Editing a nanobody against V/A-type ATPase subunit F

A protein surface rich in leucine and isoleucine poses a problem of fit. Many greasy side chains can cover it, but a binder must settle in one orientation, and any polar group it buries needs a partner. The site here is such a surface, on subunit F of a clostridial V/A-type H+-transporting ATPase. Every structure and outcome below is computed, and no affinity has been measured.

Target sequence: MKIYCISDNIDTNVGLRLVGINGKVIHSREEVIAEINRVKDDPEIGILLITRKLAELVPELVDELKLSAGLPLILEIPDRHVDPDQDQEYITNYVQESIGIKL

Starting nanobody: QVQLVESGGGLVQPGGRLRLSCAASGFTVDDALVQWYRQSPGTERELVAAIFAAFGLIDYGDSVKGRFTISRDNAKTTVYLEMNSLKPEDTATYYCSAKYRSGVYWGRGTQVTVSS

The two are predicted to dock like this:
């Protein structure tokens, strides 16, 4: 079971790859829709991370995924540059809080 | 087909303990987000605890943190909720749910009553 990331910037993608999270850098609404649909069909992906800027391109699809039954869990992450050690701890804590009771 | 069956509910005195089981069939529990919810009549359903073992993730509601423990069997077919220091306000129907692949699945619930 894997985490996958869709980001609007290379720094986020590189930072997450350093902690073993694969992803794709994309920029347009059409690309975001296509990648989300591909991810939904992949049974190996349990958690989808999406940067806030990309989530804002497809707010209806993000809302649908958050409300729909099943996997993947979709989590919005901030658009920011962080060092790899902070990225790993931040992502782990963020995922933990997001699947917890305070959604 | 995916199926969830809760058991282990019952009547217990305040300060007592119970262990609920959520027996799963049709999937590996490690590959699902498994959650315990509870609901009393006239209230909204409350998320009590969650486990996503494939990612090593566990969380609890503030009202049960420190008293309840969620776990799963190494055979990967059952999730447990160990409830300690039970209070009258813990009285509810307890449901387990699983998000697995494209679906969410619910058990029928098990009643927990904490009363003298």
């Amino acid at each position: 079971m894997k985490i996958y990331c869709i980001s609007d910037n290379i720094d986020t993608n590189v930072g997450l790859r350093l902690v073993g999270i694969n992803g794709k850098v994309i920029h347009s609404r059409e690309e975001v829709i296509a990648e989300i649909n591909r991810v939904k069909d992949d049974p190996e992906i349990g958690i989808l991370l999406i940067t806030r800027k990309l989530a804002e391109l497809v707010p209806e699809l993000v809302d649908e995924l958050k409300l729909s039954a099943g996997l993947p869990l979709i989590l919005e992450i901030p658009d920011r540059h962080v060092d790899p050690d902070q990225d790993q701890e931040y992502i782990t804590n963020y995922v933990q809080e997001s699947i917890g009771i305070k959604l | 087909q995916v199926q969830l069956v809760e058991s282990g509910g019952g009547l217990v005195q305040p300060g007592g303990r119970l262990r609920l089981s959520c027996a799963a069939s049709g999937f590996t529990v490690d590959d699902a987000l498994v959650q315990w919810y509870r609901q009393s009549p006239g209230t909204e359903r409350e998320l009590v605890a969650a486990i996503f073992a494939a990612f090593g993730l566990i969380d609890y509601g503030d009202s049960v943190k420190g008293r309840f423990t969620i776990s799963r069997d190494n055979a990967k077919t059952t999730v447990y909720l160990e409830m300690n220091s039970l209070k009258p306000e813990d009285t509810a129907t307890y449901y387990c749910s699983a998000k697995y692949r494209s679906g969410v699945y619910w058990g029928r619930g098990t009643q927990v009553t904490v009363s003298s």

Residues are numbered sequentially along each chain, without an antibody numbering scheme. At the start, the binder's CDR1 meets target M1 and L73, and its CDR2 stretches from target M1 across the strands to Q96 and I99. CDR3 lies along the target loop from A69 to L71. Each mutant is made from the current lead, the best design so far, and compared with it.

1. What I58K produces is tighter predicted binding. This CDR2 residue hydrogen-bonds to target Q96 through its backbone both before and after the edit, so the lysine adds no direct contact. The gains lie elsewhere, as binder L33, F52 and D59 all come to rest against target I99. A small adjustment of the loop may be responsible. I58K is carried forward into the current lead.

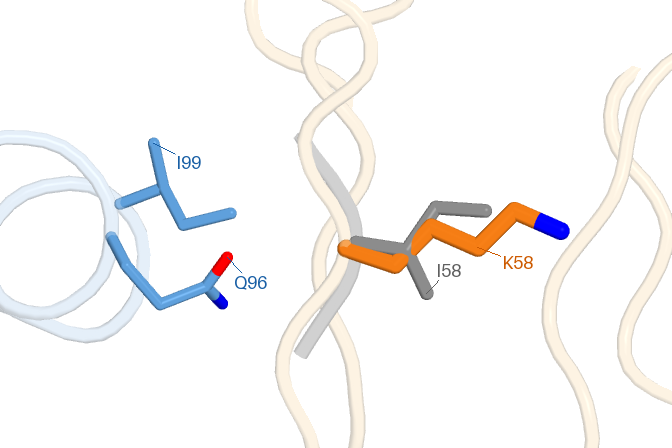
I58K near target Q96 and I99, with the old side chain gray, the new one orange and target residues blue, as in all the close-ups. Here and below, any dashes link polar atoms that lie close in one sampled model; the text counts only contacts that most of the models share.

2. The G103R mutant is predicted to associate with the target less readily than the current lead. The CDR3 glycine only grazes target A69 and G70. Arginine finds no lasting partner, and the nanobody docks differently. Glycine may allow a loop shape or a close approach that a long side chain hinders. The edit is dropped.

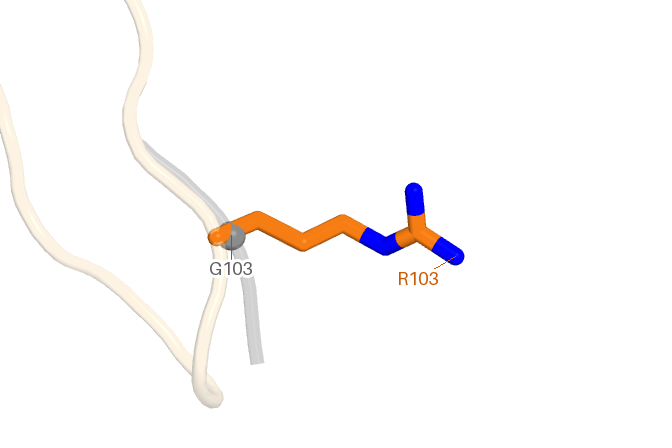
G103R, with the earlier binder laid onto the new pose and no target residue near enough to draw.

3. Our calculations indicate that G103K/V104K strongly disfavors complex formation. In the lead, binder V104 rests on target A69, next to the lightly touching G103. With two lysines in this part of CDR3, no reliable binding mode emerges. Long, charged side chains may suit this small nonpolar patch poorly, but the two effects cannot be separated. Neither edit is kept.

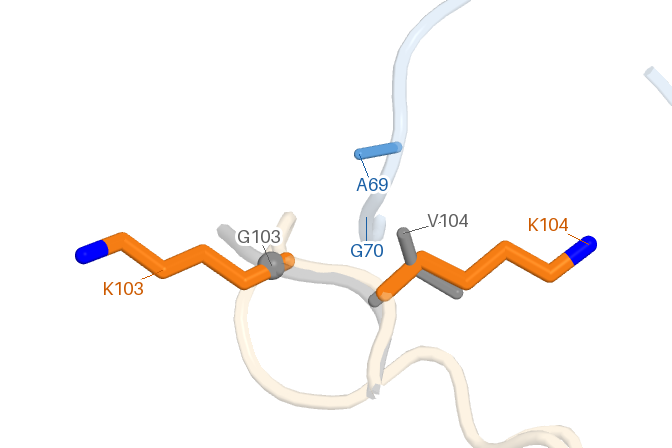
G103K/V104K laid onto the earlier pose, beside target A69 and G70.

4. As a result of R101T, predicted affinity falls sharply. Binder R101, in CDR3, forms a main-chain hydrogen bond with the main chain of target L71, whereas the mutant has no dependable placement. Threonine has the same backbone groups, so the contact alone does not explain the loss. Its branching close to the backbone might alter the loop's shape. R101 stays.

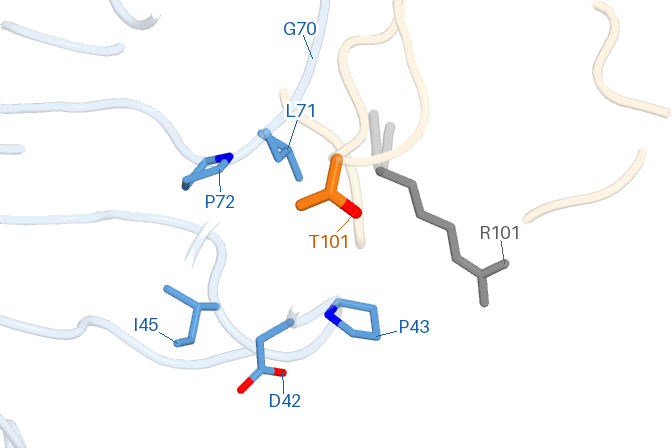
R101T laid onto the earlier pose, near target P43, G70, L71 and P72.

5. What L33V/D59I produces is much weaker predicted binding. In the lead, L33 of CDR1 touches target L73 and I99, and D59 of CDR2 also touches target I99. The mutant cannot be placed with confidence. Valine may be too short to bridge the two target residues, and isoleucine removes a charge from CDR2, but either edit could be at fault. Both are discarded.

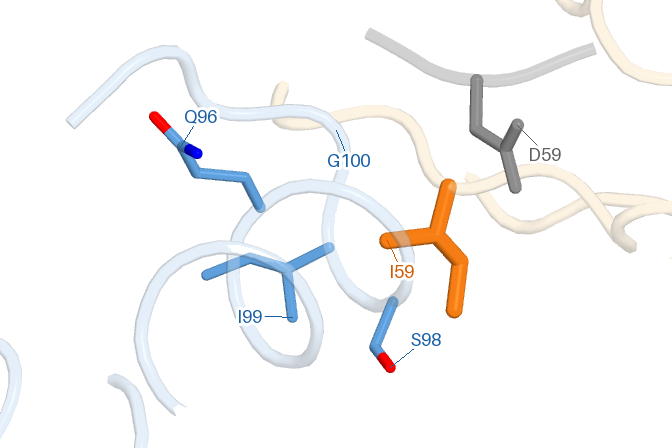
The D59I edit, with target Q96, S98, I99 and G100.

6. The L57K mutant is predicted to associate far less readily than the current lead. Binder L57, in CDR2, sits against target V95 and I99, a natural match among aliphatic side chains. With lysine there, the model finds no convincing arrangement. In this version of the interface, the charged tip probably lacks a partner to make up for the water it would shed. The lead is unchanged.

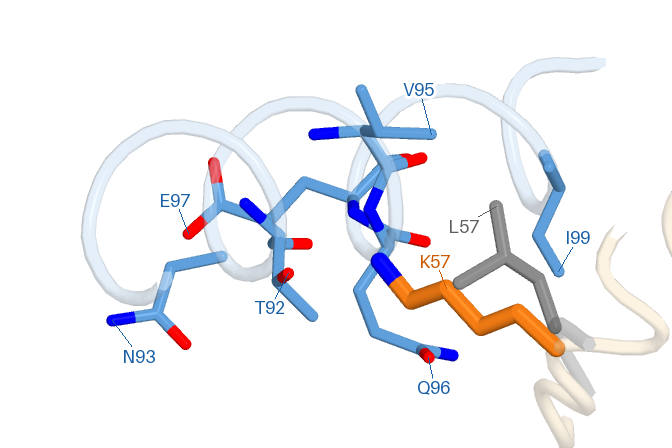
L57K laid onto the earlier pose, near target V95, Q96 and I99.

7. Our calculations indicate that L33Y/L57K strongly favors complex formation. The pose shifts, and binder Y33 keeps the contact with target L73 while giving up target I99. Binder K57 now lies along target L73, L75 and I101 and hydrogen-bonds to the backbone of target I99. This suits lysine, whose carbon chain can cover nonpolar surface while its tip serves a carbonyl. Binder F52 gains target G46, and binder K99 gains a hydrogen bond to the backbone of target K66. In exchange, binder F52 and D59 leave target I99, and binder K58 loses its bond to target Q96. Since L57K alone fares badly, the tyrosine evidently changes what lysine can do, perhaps by favoring the shifted pose. L33Y is not tested alone. Both edits join I58K in the current lead.

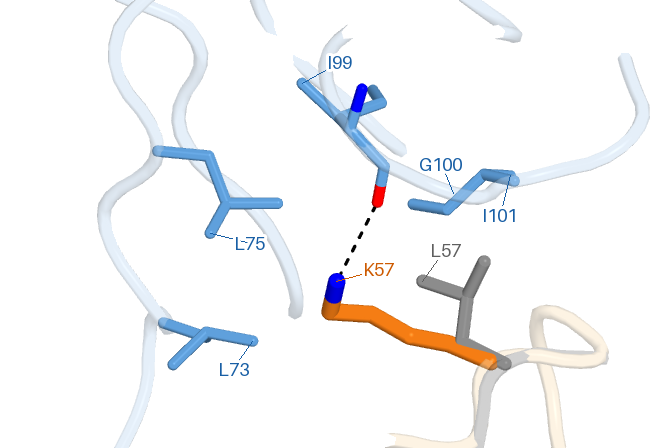
L57K with target L73, L75, I99 and I101, the earlier binder laid onto the new pose.

8. As a result of F55D, predicted affinity drops steeply. The ring of F55, in CDR2, nestles among target M1, K2, I3, G46 and I47. Aspartate leaves the complex without a well-defined structure. It has much less surface to offer and would bring a negative charge into largely nonpolar surroundings, which plausibly outweighs any attraction to target K2. F55 is retained.

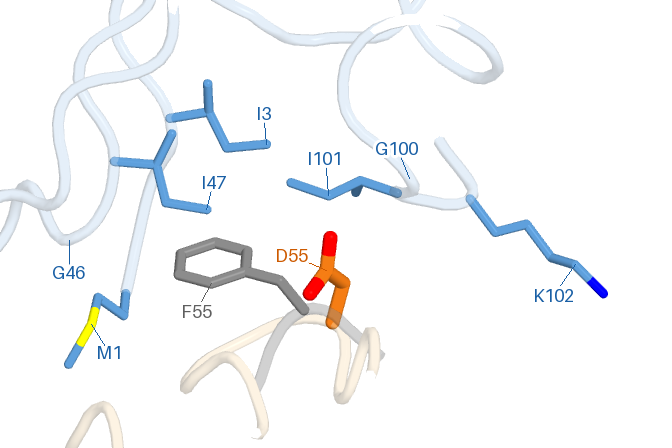
F55D laid onto the earlier pose, among target M1, I3, G46 and I47.

9. What K99L produces is far weaker predicted binding. Binder K99, in CDR3, lies over target G70 and L71 and hydrogen-bonds to the backbones of target K66 and A69. Leucine cannot make those bonds with its side chain, and it ends up against target I47, L73 and I99 in a different pose. The lysine probably helps fix the nanobody's orientation, a job that new greasy contacts do not replace. The edit is set aside.

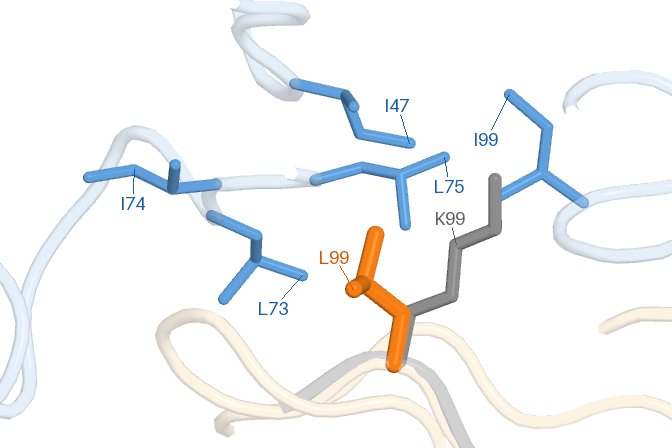
K99L with target I47, L73, L75 and I99, the earlier binder laid onto the new pose.

10. The K99N mutant is predicted to associate much less readily than the current lead, and its position on the target is unresolved. Asparagine can donate hydrogen bonds, but it is neutral and shorter than lysine. Polarity alone thus seems insufficient, and reaching the backbones of target K66 and A69 may take lysine's length, its charge or both. Binder K99 remains.

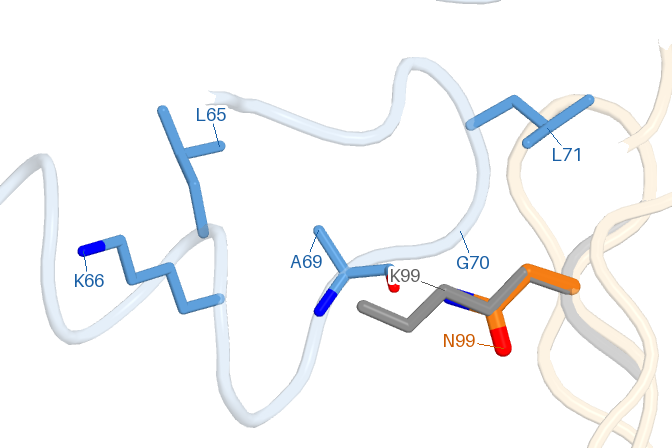
K99N laid onto the earlier pose, facing target K66, A69, G70 and L71.

11. Our calculations indicate that F55L strongly disfavors complex formation. Leucine preserves the nonpolar character of this CDR2 position, yet no trustworthy pose results. Together with the aspartate mutant, this suggests that the patch around target M1, I3 and I47 needs the size and flat shape of the ring as well as its hydrophobicity. The lead keeps F55.

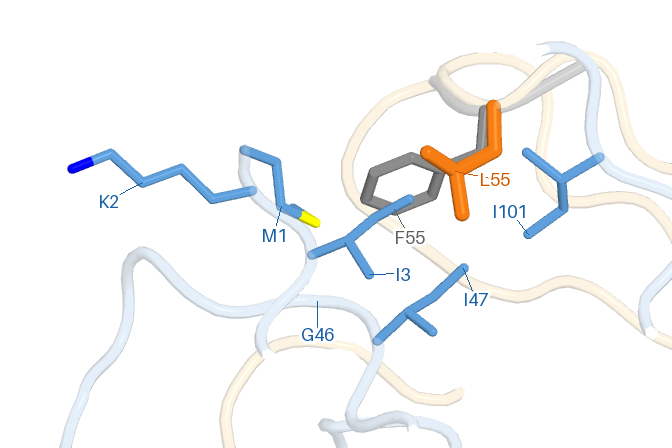
F55L laid onto the earlier pose, with target M1, K2, I3, G46 and I47.

12. As a result of K57L/V104K, predicted affinity decreases greatly. Binder L57 retains only target I101, losing target L73 and L75 and the hydrogen bond to target I99. In CDR3, K104 still touches target A69 and adds a main-chain hydrogen bond to it, and binder K99 also comes against that alanine. The losses at position 57 are the likelier cause, though this pair does not isolate them. Neither edit goes forward.

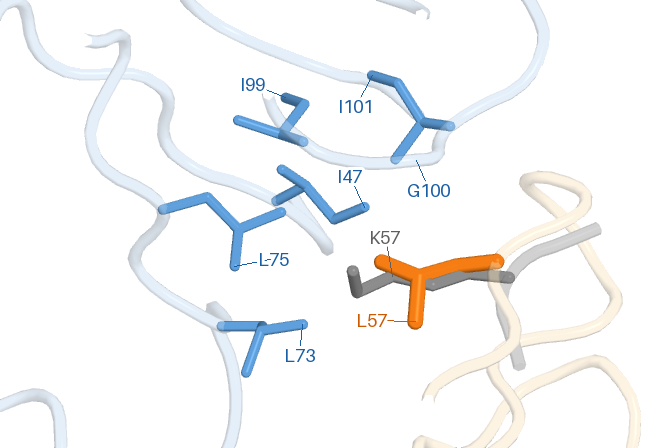
The K57L edit, with target I47, L73, L75, I99 and I101.

13. What F52L produces is considerably weaker predicted binding. Binder F52, in CDR2, spans target M1, G46, I47, L71 and L73, while leucine reaches only M1 and I47. Its neighbors suffer too: binder F55 loses target K2 and G46, and binder K57 loses target L73. A new main-chain hydrogen bond between binder F55 and target K102 does not compensate. The ring appears both to cover the site and to seat the rest of CDR2, and it stays.

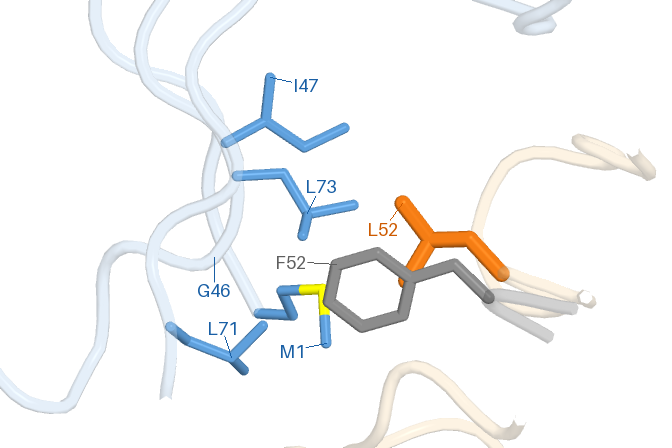
F52L with target M1, G46, I47, L71 and L73.

14. The F55Y/Y100H mutant is predicted to associate far less readily than the current lead, with no clear docking position. Tyrosine adds a hydroxyl to the binder ring that sits among target M1, I3 and I47, where it may lack room or a partner. Binder Y100 only brushes target L71, but histidine there could still disturb CDR3. The blame cannot be assigned to one edit, and both are dropped.

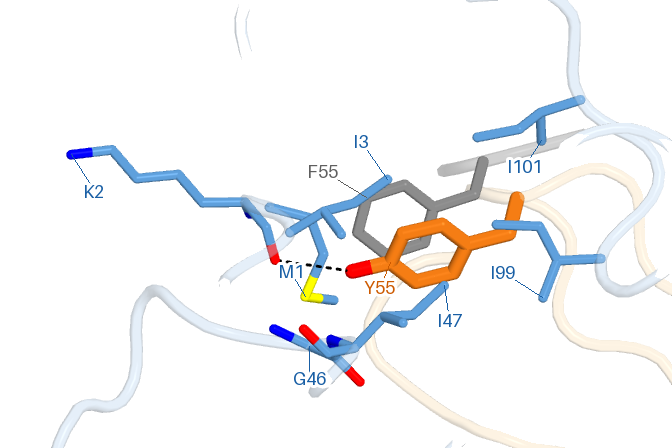
The F55Y edit, with target M1, K2, I3, G46 and I47.

15. Our calculations indicate that D31K/K57L strongly disfavors complex formation. Position 31 in CDR1 touches target M1 before and after its charge is reversed. Binder L57 contacts target I99 and I101 but again lacks L73, L75 and the hydrogen bond. Two different pairs containing K57L now share these losses and a poor outcome, which points to the lysine's value beside Y33, although D31K may contribute. The lead stands.

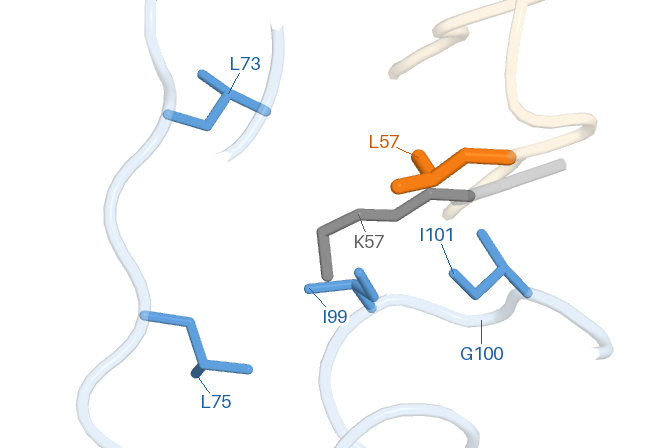
The K57L edit, with target L73, L75, I99 and I101.

16. As a result of K99H/S102G, predicted affinity falls a long way, and the model settles on no credible complex. Histidine, shorter than lysine and mostly uncharged, is unlikely to reproduce the bonds to the backbones of target K66 and A69. That reading fits the leucine and asparagine mutants. Binder S102 makes only slight contact with target G70, but glycine could also loosen CDR3. Neither edit is adopted.

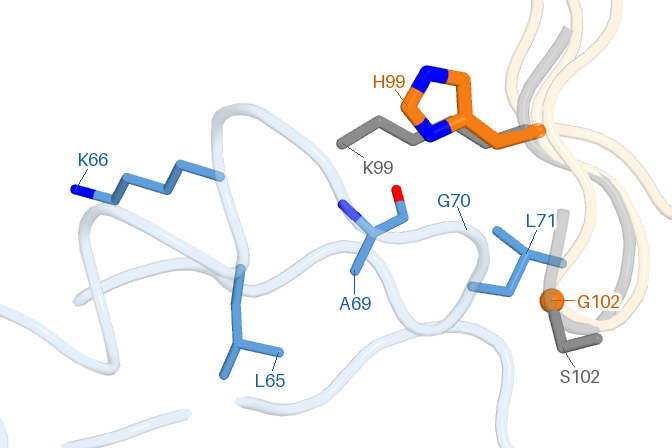
K99H/S102G laid onto the earlier pose, near target K66, A69, G70 and L71.

17. What F55L/G103E produces is much weaker predicted binding, with an uncertain placement on the target. The mutant gives up the ring beside target M1 and I47 and puts an acid where the binder's glycine skims target G70. F55L alone is already enough for such a loss, so we learn only that glutamate does not rescue it. Both edits are discarded.

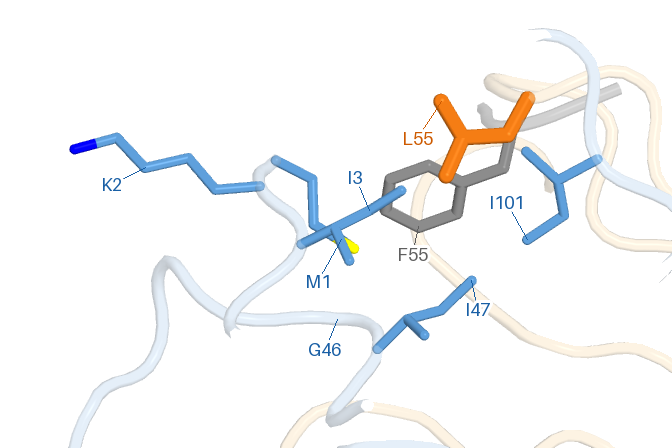
The F55L edit laid onto the earlier pose, with target M1, I3, G46 and I47.

18. The R101T mutant, now made in the lead carrying Y33 and K57, is predicted to associate far less readily than that lead. The pose shifts, and threonine touches target M1 in place of the main-chain bond to target L71. Binder K57 also loses target L75. With a poor result in both backgrounds, the side chain at binder position 101 seems to matter indirectly, perhaps by positioning the CDR3 backbone. R101 is kept.

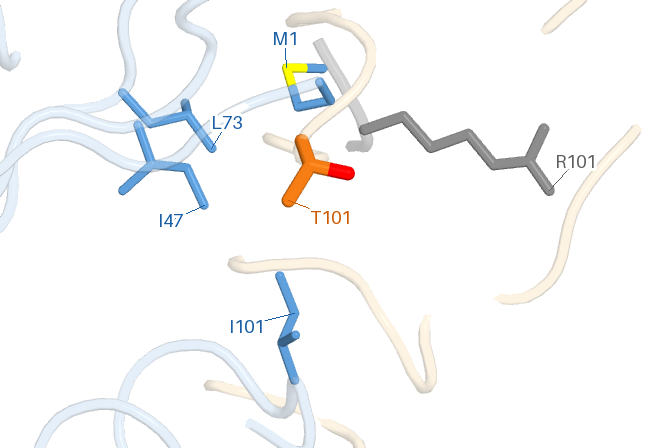
R101T with target M1, I47, L73 and I101, the earlier binder laid onto the new pose.

The best design overall is that of mutant 7, carrying L33Y/L57K/I58K. It is predicted to bind far better than the starting nanobody, although its modelled interface is only moderately confident.

Final nanobody: QVQLVESGGGLVQPGGRLRLSCAASGFTVDDAYVQWYRQSPGTERELVAAIFAAFGKKDYGDSVKGRFTISRDNAKTTVYLEMNSLKPEDTATYYCSAKYRSGVYWGRGTQVTVSS

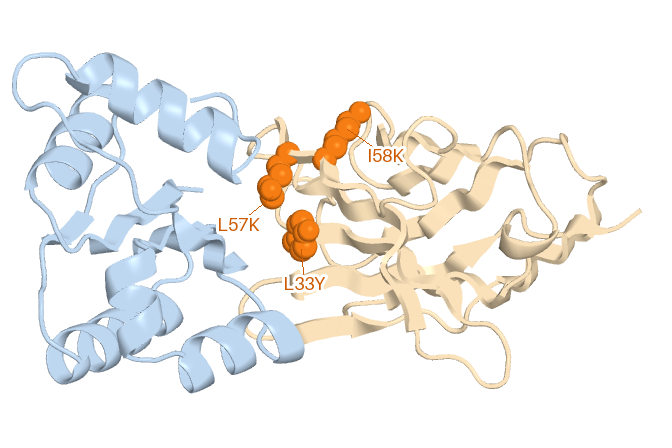
The whole final complex, with the target pale blue, the binder pale orange and the side chains that differ from the start as orange spheres.

The predictions favor broad aromatic cover of this target's nonpolar surface, held in place by hydrogen bonds to its backbone. Binder positions 52 and 55 do best with phenylalanine, covering the patch from target M1 and I3 through I47 to L71 and L73. Binder Y33 and K57 are favored as a pair, with the tyrosine on target L73 and the lysine running across the hydrophobic residues to the backbone of target I99.

In CDR3, the predictions favor lysine at 99, reaching the backbones of target K66 and A69, and arginine at 101, whose main chain pairs with target L71. Binder D31 and V104 add contacts with target M1 and A69, though neither is tested alone. Binder K58 helps in the earlier pose but has no steady target contact in the final one.

The changes to avoid, by these calculations, are shrinking either phenylalanine, putting an acid at binder position 55, replacing K99 with a shorter side chain, placing threonine at 101 and putting arginine in place of G103. Lysine at binder position 57 is disfavored beside L33 and favored beside Y33, so the two positions are best chosen together.